Binder design against an Xre/MbcA/ParS-like antitoxin domain

The starting design was a 91-residue minibinder that laid its third and fourth helices against the target, an antitoxin Xre/MbcA/ParS-like toxin-binding domain-containing protein from Pseudomonadota. Nothing here was measured: all structures and outcomes are predictions.

Target sequence: MQKMNLEDRIALTRAVVGLLDSWGVGAAGQIALLALPAGTRPGAVRQFRQNTAFPESEQVMERIEHLIGIADALRTSYPRNAHMGNIWMNRTNHRFDDRTPLAAMLEDGLGGIIAVRTHLDCAYDWYISGSDGASR

Starting binder: DSVFDLIDRLIRLARRYNPRAAEELRELKRYLRRYPSDDLKRNFKEMVRYRLLYLRAMERLGNPEYRARRLINVVRRLRFVIRRYRAERRR

Structure prediction before any mutation:
Amino acid sequence: MQKMNLEDRIALTRAVVGLLDSWGVGAAGQIALLALPAGTRPGAVRQFRQNTAFPESEQVMERIEHLIGIADALRTSYPRNAHMGNIWMNRTNHRFDDRTPLAAMLEDGLGGIIAVRTHLDCAYDWYISGSDGASR
Amino acid sequence: DSVFDLIDRLIRLARRYNPRAAEELRELKRYLRRYPSDDLKRNFKEMVRYRLLYLRAMERLGNPEYRARRLINVVRRLRFVIRRYRAERRR
């Protein structure tokens, strides 16, 4: 199928870099969270922010889905104040060994990303299961 | 682009994967038109924008069930945002 073109990839890339910028993630951290190829230099993040697409990779796309899922969960938890989600990412939390959730993601790699998402999704799933029959 | 334009784009994309999700998005769009607020519009706009960008970029990579599941997840989260907003407004 010929639906995935360069402009769509660039638009997604810029949005994801912007999301990670809003969490305060530096260039090296973004490379690690996104599982970008070994040898990707911090300068590449500046290019991704501007006009360069991420490499085509199922691993990178899966990382992006997790990161977007975390962003959605934060917006669900703080529907009137998106700033509170950014604060949550950057405050220490005993569920992550008194690290910030962001530090857990950076230090624990994919396992840390999944742990942060699972924590946020568990709160969401519990609420939905109690009120709407989201079990399906 | 307005939040309503983005929702319309997501509805058109959703019809290919999950017509029921497309109908639910139409319902959510109608709610947002009847009960607008800047906070709710902004929240919807960001959630729809990221998901639309993701689904457009990966259209060739995922299988249909995976794409349909990701779409249903965003619909559920948008409904939850509405409920949280309504609960906070009543206080």

On binder helix 3, Y50 and Y54 covered a largely nonpolar patch that included target L12, A15, L19, M61, I64 and I68, while binder R51 paired with target E65 and D72. Helix 4 ran past target T76, Y124 and the loop carrying P79 and R80. Every swap below was made in the binder, on the best design so far, called the reference.

The first design, L53I with R84T, underperformed the start in silico. Isoleucine kept the contacts with target A11 and L12, but threonine lost the arginine's hydrogen bond to the backbone of target S77. That loss may explain the result, though the swaps were not separated.

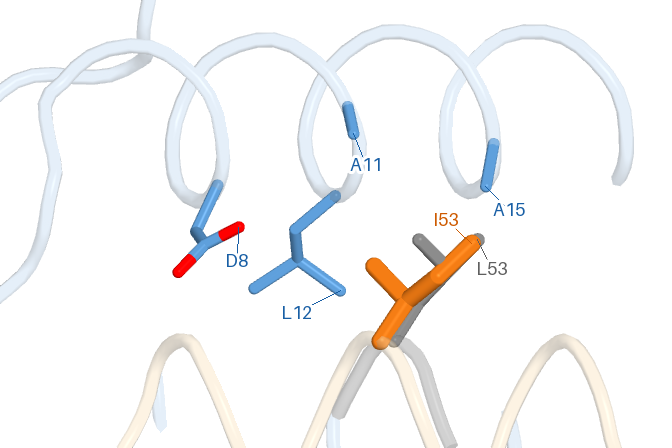
L53I beside target D8, A11, L12 and A15, with the old side chain gray, the new one orange and target residues blue. The close-ups each come from a single predicted structure, whose polar contacts are dashed; the text follows the consensus of the predictions, so the two can differ.

R60K with R83Q left predicted binding about the same, and the start remained the reference. Lysine preserved both the positive charge and the contact with target Q2, while Q83 only grazed target I128.

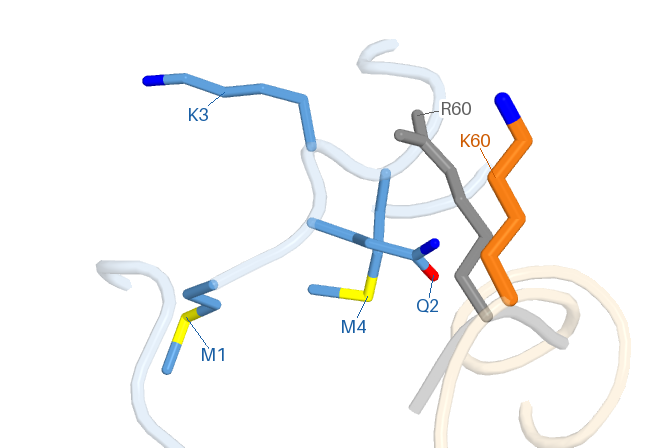
R60K near target M1, Q2, K3 and M4.

For L53F with R77N, the predicted effect was strongly negative. F53 touched the same target residues as leucine. The short, neutral N77 lost the salt bridge to target D121 and most contact with D72 and Y124, and binder Y50 lost its hydrogen bond to target A15. Either swap could have contributed.

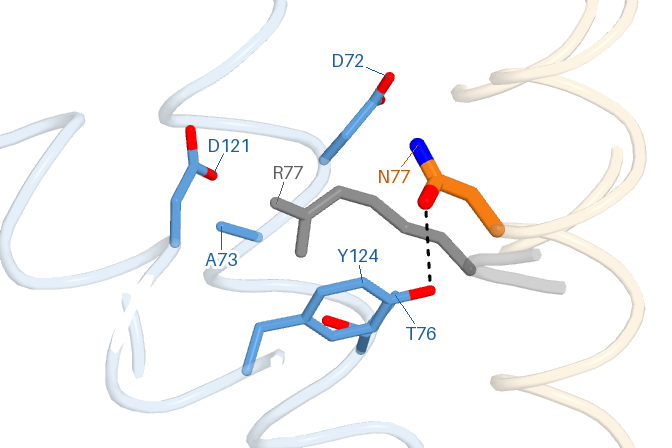
R77N among target D72, A73, T76, D121 and Y124.

Y50M with A57V made little difference in silico and was not kept. Methionine gave up the tyrosine's hydrogen bond and its reach to target L19 and R75. Valine extended beyond target L12 to D8, R9 and M61, so a gain may have offset a loss.

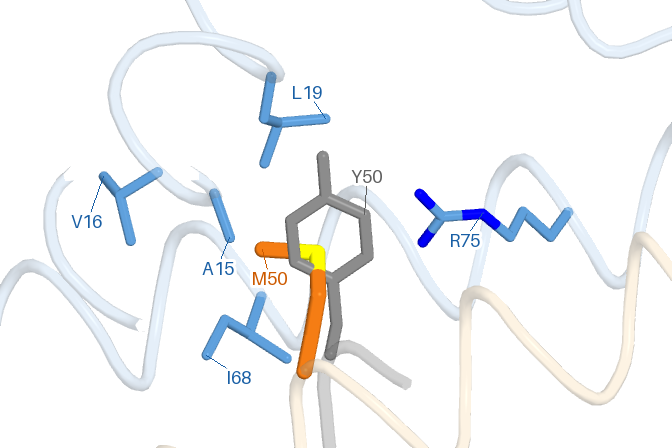
Y50M facing target A15, L19, I68 and R75.

The modelled interaction got weaker with R16Q and D39P. Position 16 lay outside the interface, and proline sat closer to target R80 than aspartate had. Removing a negative charge near that arginine, or disturbing the start of helix 3, may have been costly.

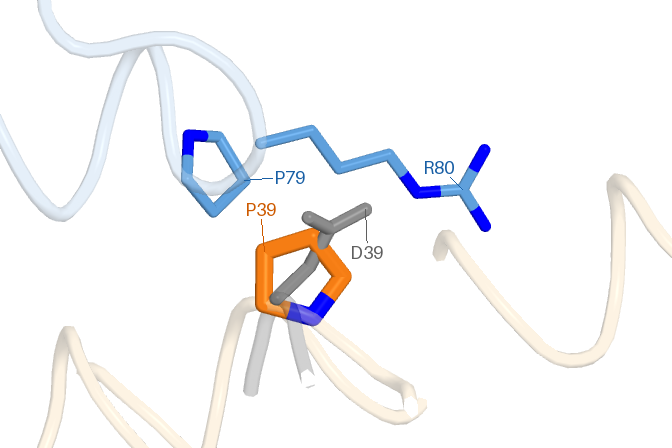
D39P next to target P79 and R80.

D39Q with Y54R underperformed by a wide margin in silico, and the binder could no longer be placed reliably. Y54 had covered target L12, M61, I64 and I68, so putting a charge on that nonpolar surface is the likelier cause.

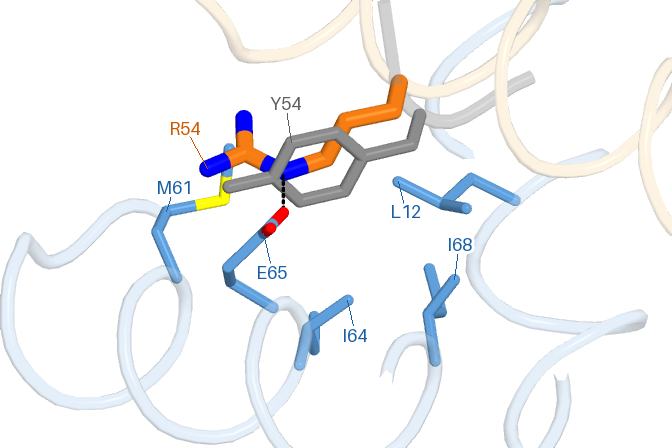
Y54R at target L12, M61, I64, E65 and I68.

Together, L53F, A57V, L61E and N73K were predicted to weaken binding. Valine again broadened its contacts, while E61 and K73 offered little. Binder Y50 and Y54 both lost hydrogen bonds to the target backbone, perhaps because the bulky F53 shifted helix 3.

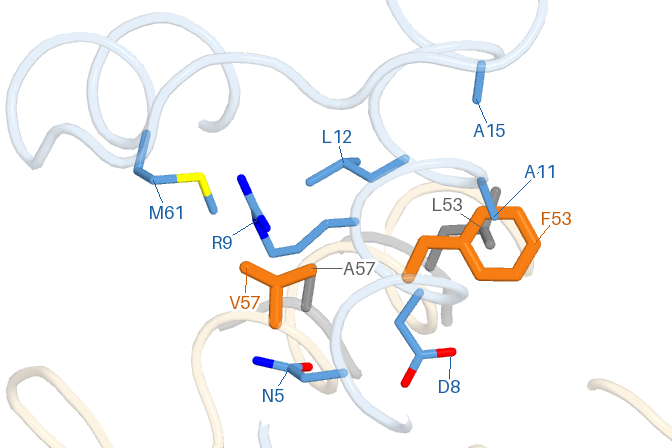
A57V and L53F near target D8, R9, A11, L12 and M61.

With R51V, E59Y, R76W and R83M, the modelled interaction was essentially unchanged, so the reference stood. Valine gave up the salt bridges to target E65 and D72, while Y59 reached target E58 and M61, and M83 met target I128. The bridges were either dispensable or compensated by the new packing.

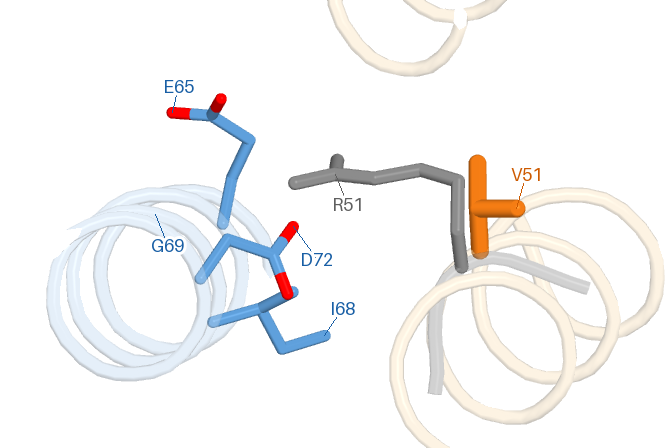
R51V opposite target E65, I68 and D72.

V81L with Y85S outperformed the start in silico and became the reference. Leucine kept the contact with target T76, and serine withdrew from target R80. Binder M47 and R77 also engaged T76, and binder R42 hydrogen-bonded to the backbone of target P79. Removing the large ring may have let both helices settle around this loop.

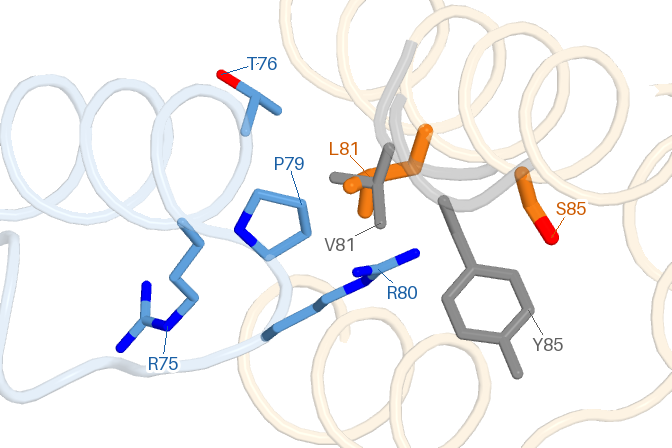
V81L and Y85S by target T76, P79 and R80.

The predicted effect of E23R with N43D was negative. Position 23 made no lasting contact. N43 had hydrogen-bonded to the backbone of target P79, and aspartate, lacking the amide donor, merely rested there. Binder R42 and R84 also lost backbone bonds, suggesting a loosened grip on the loop.

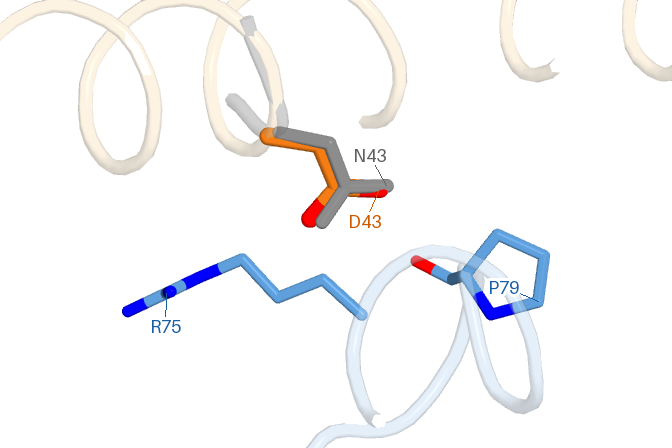
N43D beside target R75 and P79.

D39P with R60K was predicted to weaken binding sharply. Proline still touched target R80, and lysine moved from target Q2 to M4. Binder R42 lost its bond to target P79, and binder M47 left target T76. Proline had now featured in two setbacks, but these contacts hardly explain the size of this one.

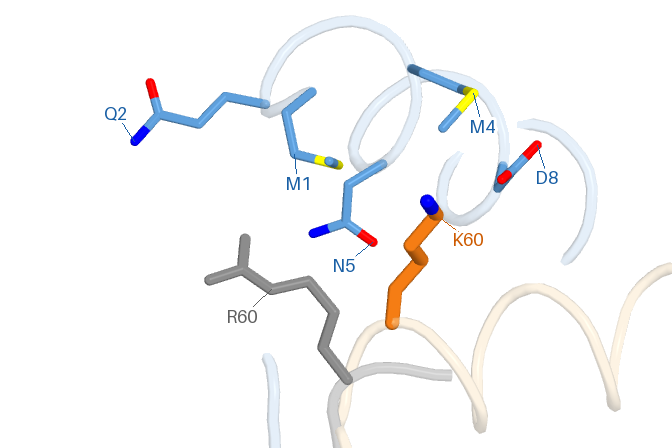
R60K near target Q2, M4 and D8.

R42A with L81Y underperformed in silico. Alanine could not hydrogen-bond to target P79, and tyrosine left target T76 for P79, possibly being too large for the space leucine had filled.

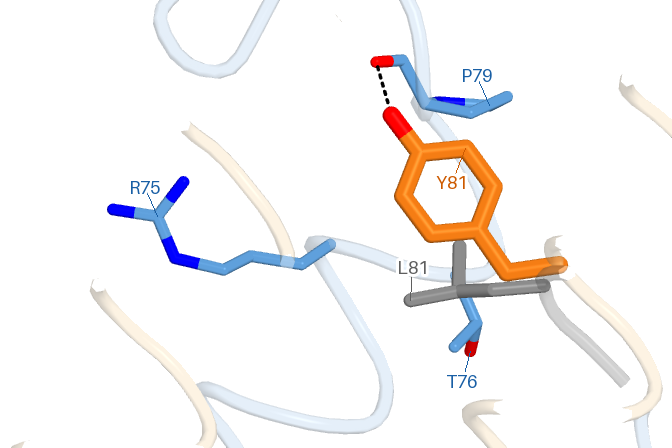
L81Y by target R75, T76 and P79.

The modelled interaction also weakened with N43D, R49E, Y50L and R76N. D43 traded its bond to target P79 for a salt bridge with target R75. E49 made no lasting contact, and N76 kept the backbone bond to target Y124. L50 retained only target I68 from the tyrosine's broad footprint, a plausible part of the cost.

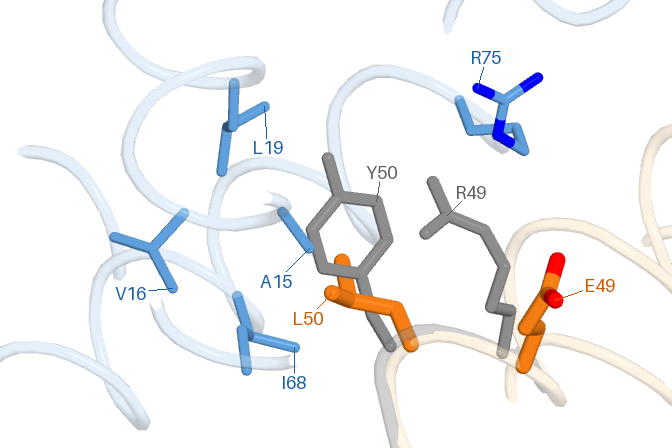
Y50L and R49E facing target A15, L19, I68 and R75.

A57K with R84M had a large negative predicted effect, leaving no dependable model of the complex. A57 had sat against target R9 and L12, where a long cation would probably be crowded and repelled. Methionine also could not make R84's hydrogen bonds to the backbone of target T76 and S77.

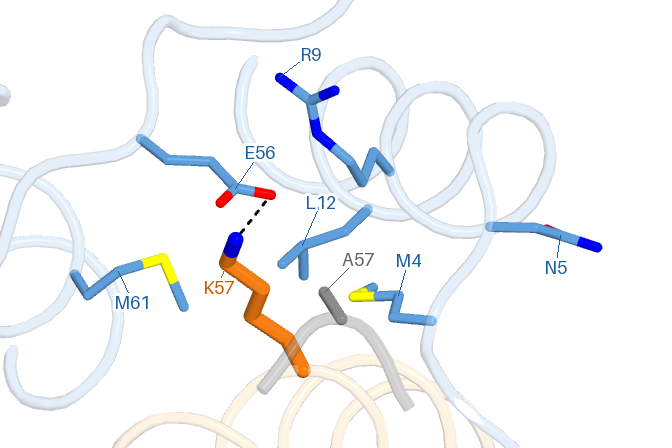
A57K among target R9, L12 and M61.

Combining M47S, Y54G, A57S and M58V was predicted to weaken binding greatly, and the binder's position again became uncertain. These swaps stripped nonpolar surface from helix 3, including the ring over target M61, I64 and I68. Glycine may also have destabilized the helix.

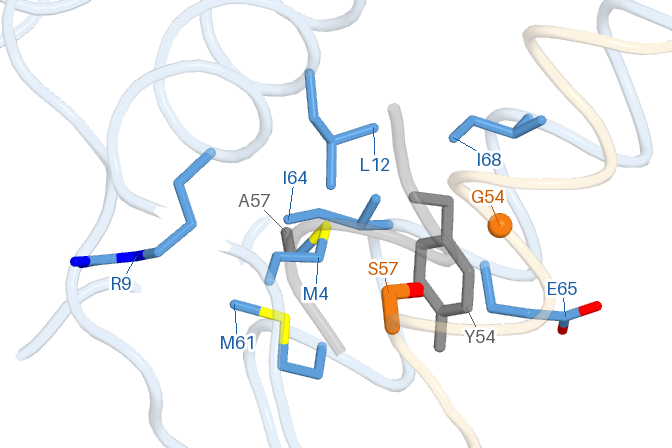
Y54G and A57S opposite target L12, M61, I64 and I68.

R49Q, R76Q, R77Q and E88I performed about level with the reference in silico and were not adopted. Q49 and Q76 made no lasting contact. Q77 lost the salt bridge to target D121 but touched D72, and I88 replaced a salt bridge to target R80 with packing against P79 and R80. The D121 bridge thus seemed inessential, so its loss alone is a doubtful explanation for the earlier result with R77N.

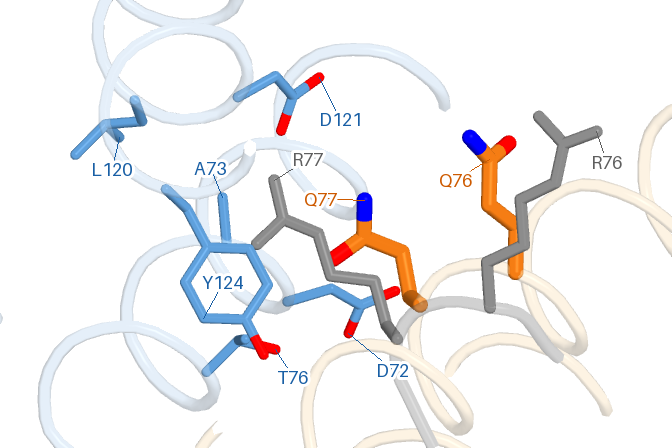
R77Q and R76Q near target D72, T76, D121 and Y124.

L53A with L61R was predicted to strengthen binding, and both swaps were carried forward. Alanine kept contact with target L12 while releasing A11. R61 formed a salt bridge with target E56, and binder E46 paired with target R75, although binder Y54 lost some contacts. The new charge pairs, a less crowded position 53, or both may have helped.

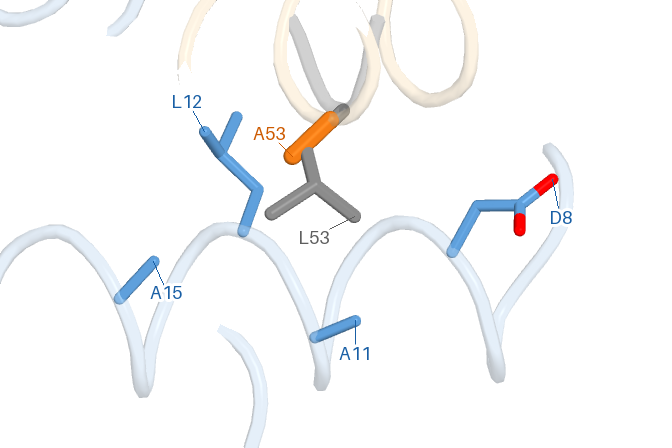
L53A beside target D8, A11, L12 and A15.

With S37D, D39I, R49Y and A57V, the modelled interaction got stronger, giving a new reference. D37 formed a salt bridge with target R80, I39 lay against that arginine, and Y49 settled onto target A15. V57 reached target D8, R9, L12 and M61, and binder Y54 regained target I64. The gain came despite losing the R61 bridge and the backbone bonds from binder R42 and Y50. Valine had also appeared in a level design and a weaker one, so it cannot take the credit alone.

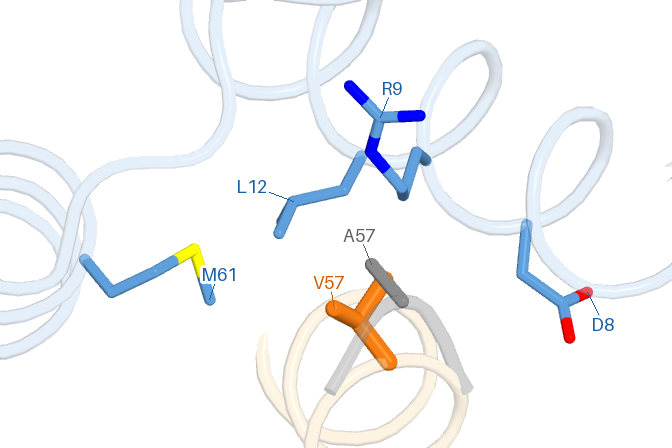
A57V against target D8, R9, L12 and M61.

This last design was the best overall, far outperforming the start in silico with a confidently modelled interface. It carried S37D, D39I, R49Y, L53A, A57V, L61R, V81L and Y85S.

Final binder: DSVFDLIDRLIRLARRYNPRAAEELRELKRYLRRYPDDILKRNFKEMVYYRLAYLRVMERRGNPEYRARRLINVVRRLRFLIRRSRAERRR

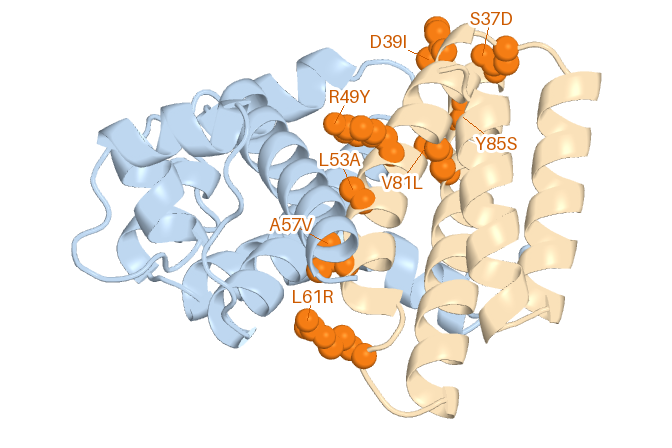
The final complex, with the target pale blue, the binder pale orange and side chains that differ from the start as orange spheres.

The predictions favor nonpolar coverage of target L12, A15, L19, M61, I64 and I68. In the best design this came from tyrosines at binder 49, 50 and 54, supported by M58, with compact side chains at 53 and 57. Designs that replaced Y54 or put lysine at 57 fared very poorly, and those with isoleucine or phenylalanine at 53 also fell behind.

Around target T76, P79 and R80, the predictions favor hydrogen-bond donors at binder 43 and 84, leucine at 81, a small residue at 85 and an acid at 37. Binder M47 and E46 covered target R75, and binder F80 covered target Y124. Aspartate at 43, proline at 39 and tyrosine at 81 appeared only in designs with weaker predicted binding, whereas the salt bridges from binder 51 and 77 looked replaceable. Because every design combined swaps, these preferences remain inferences.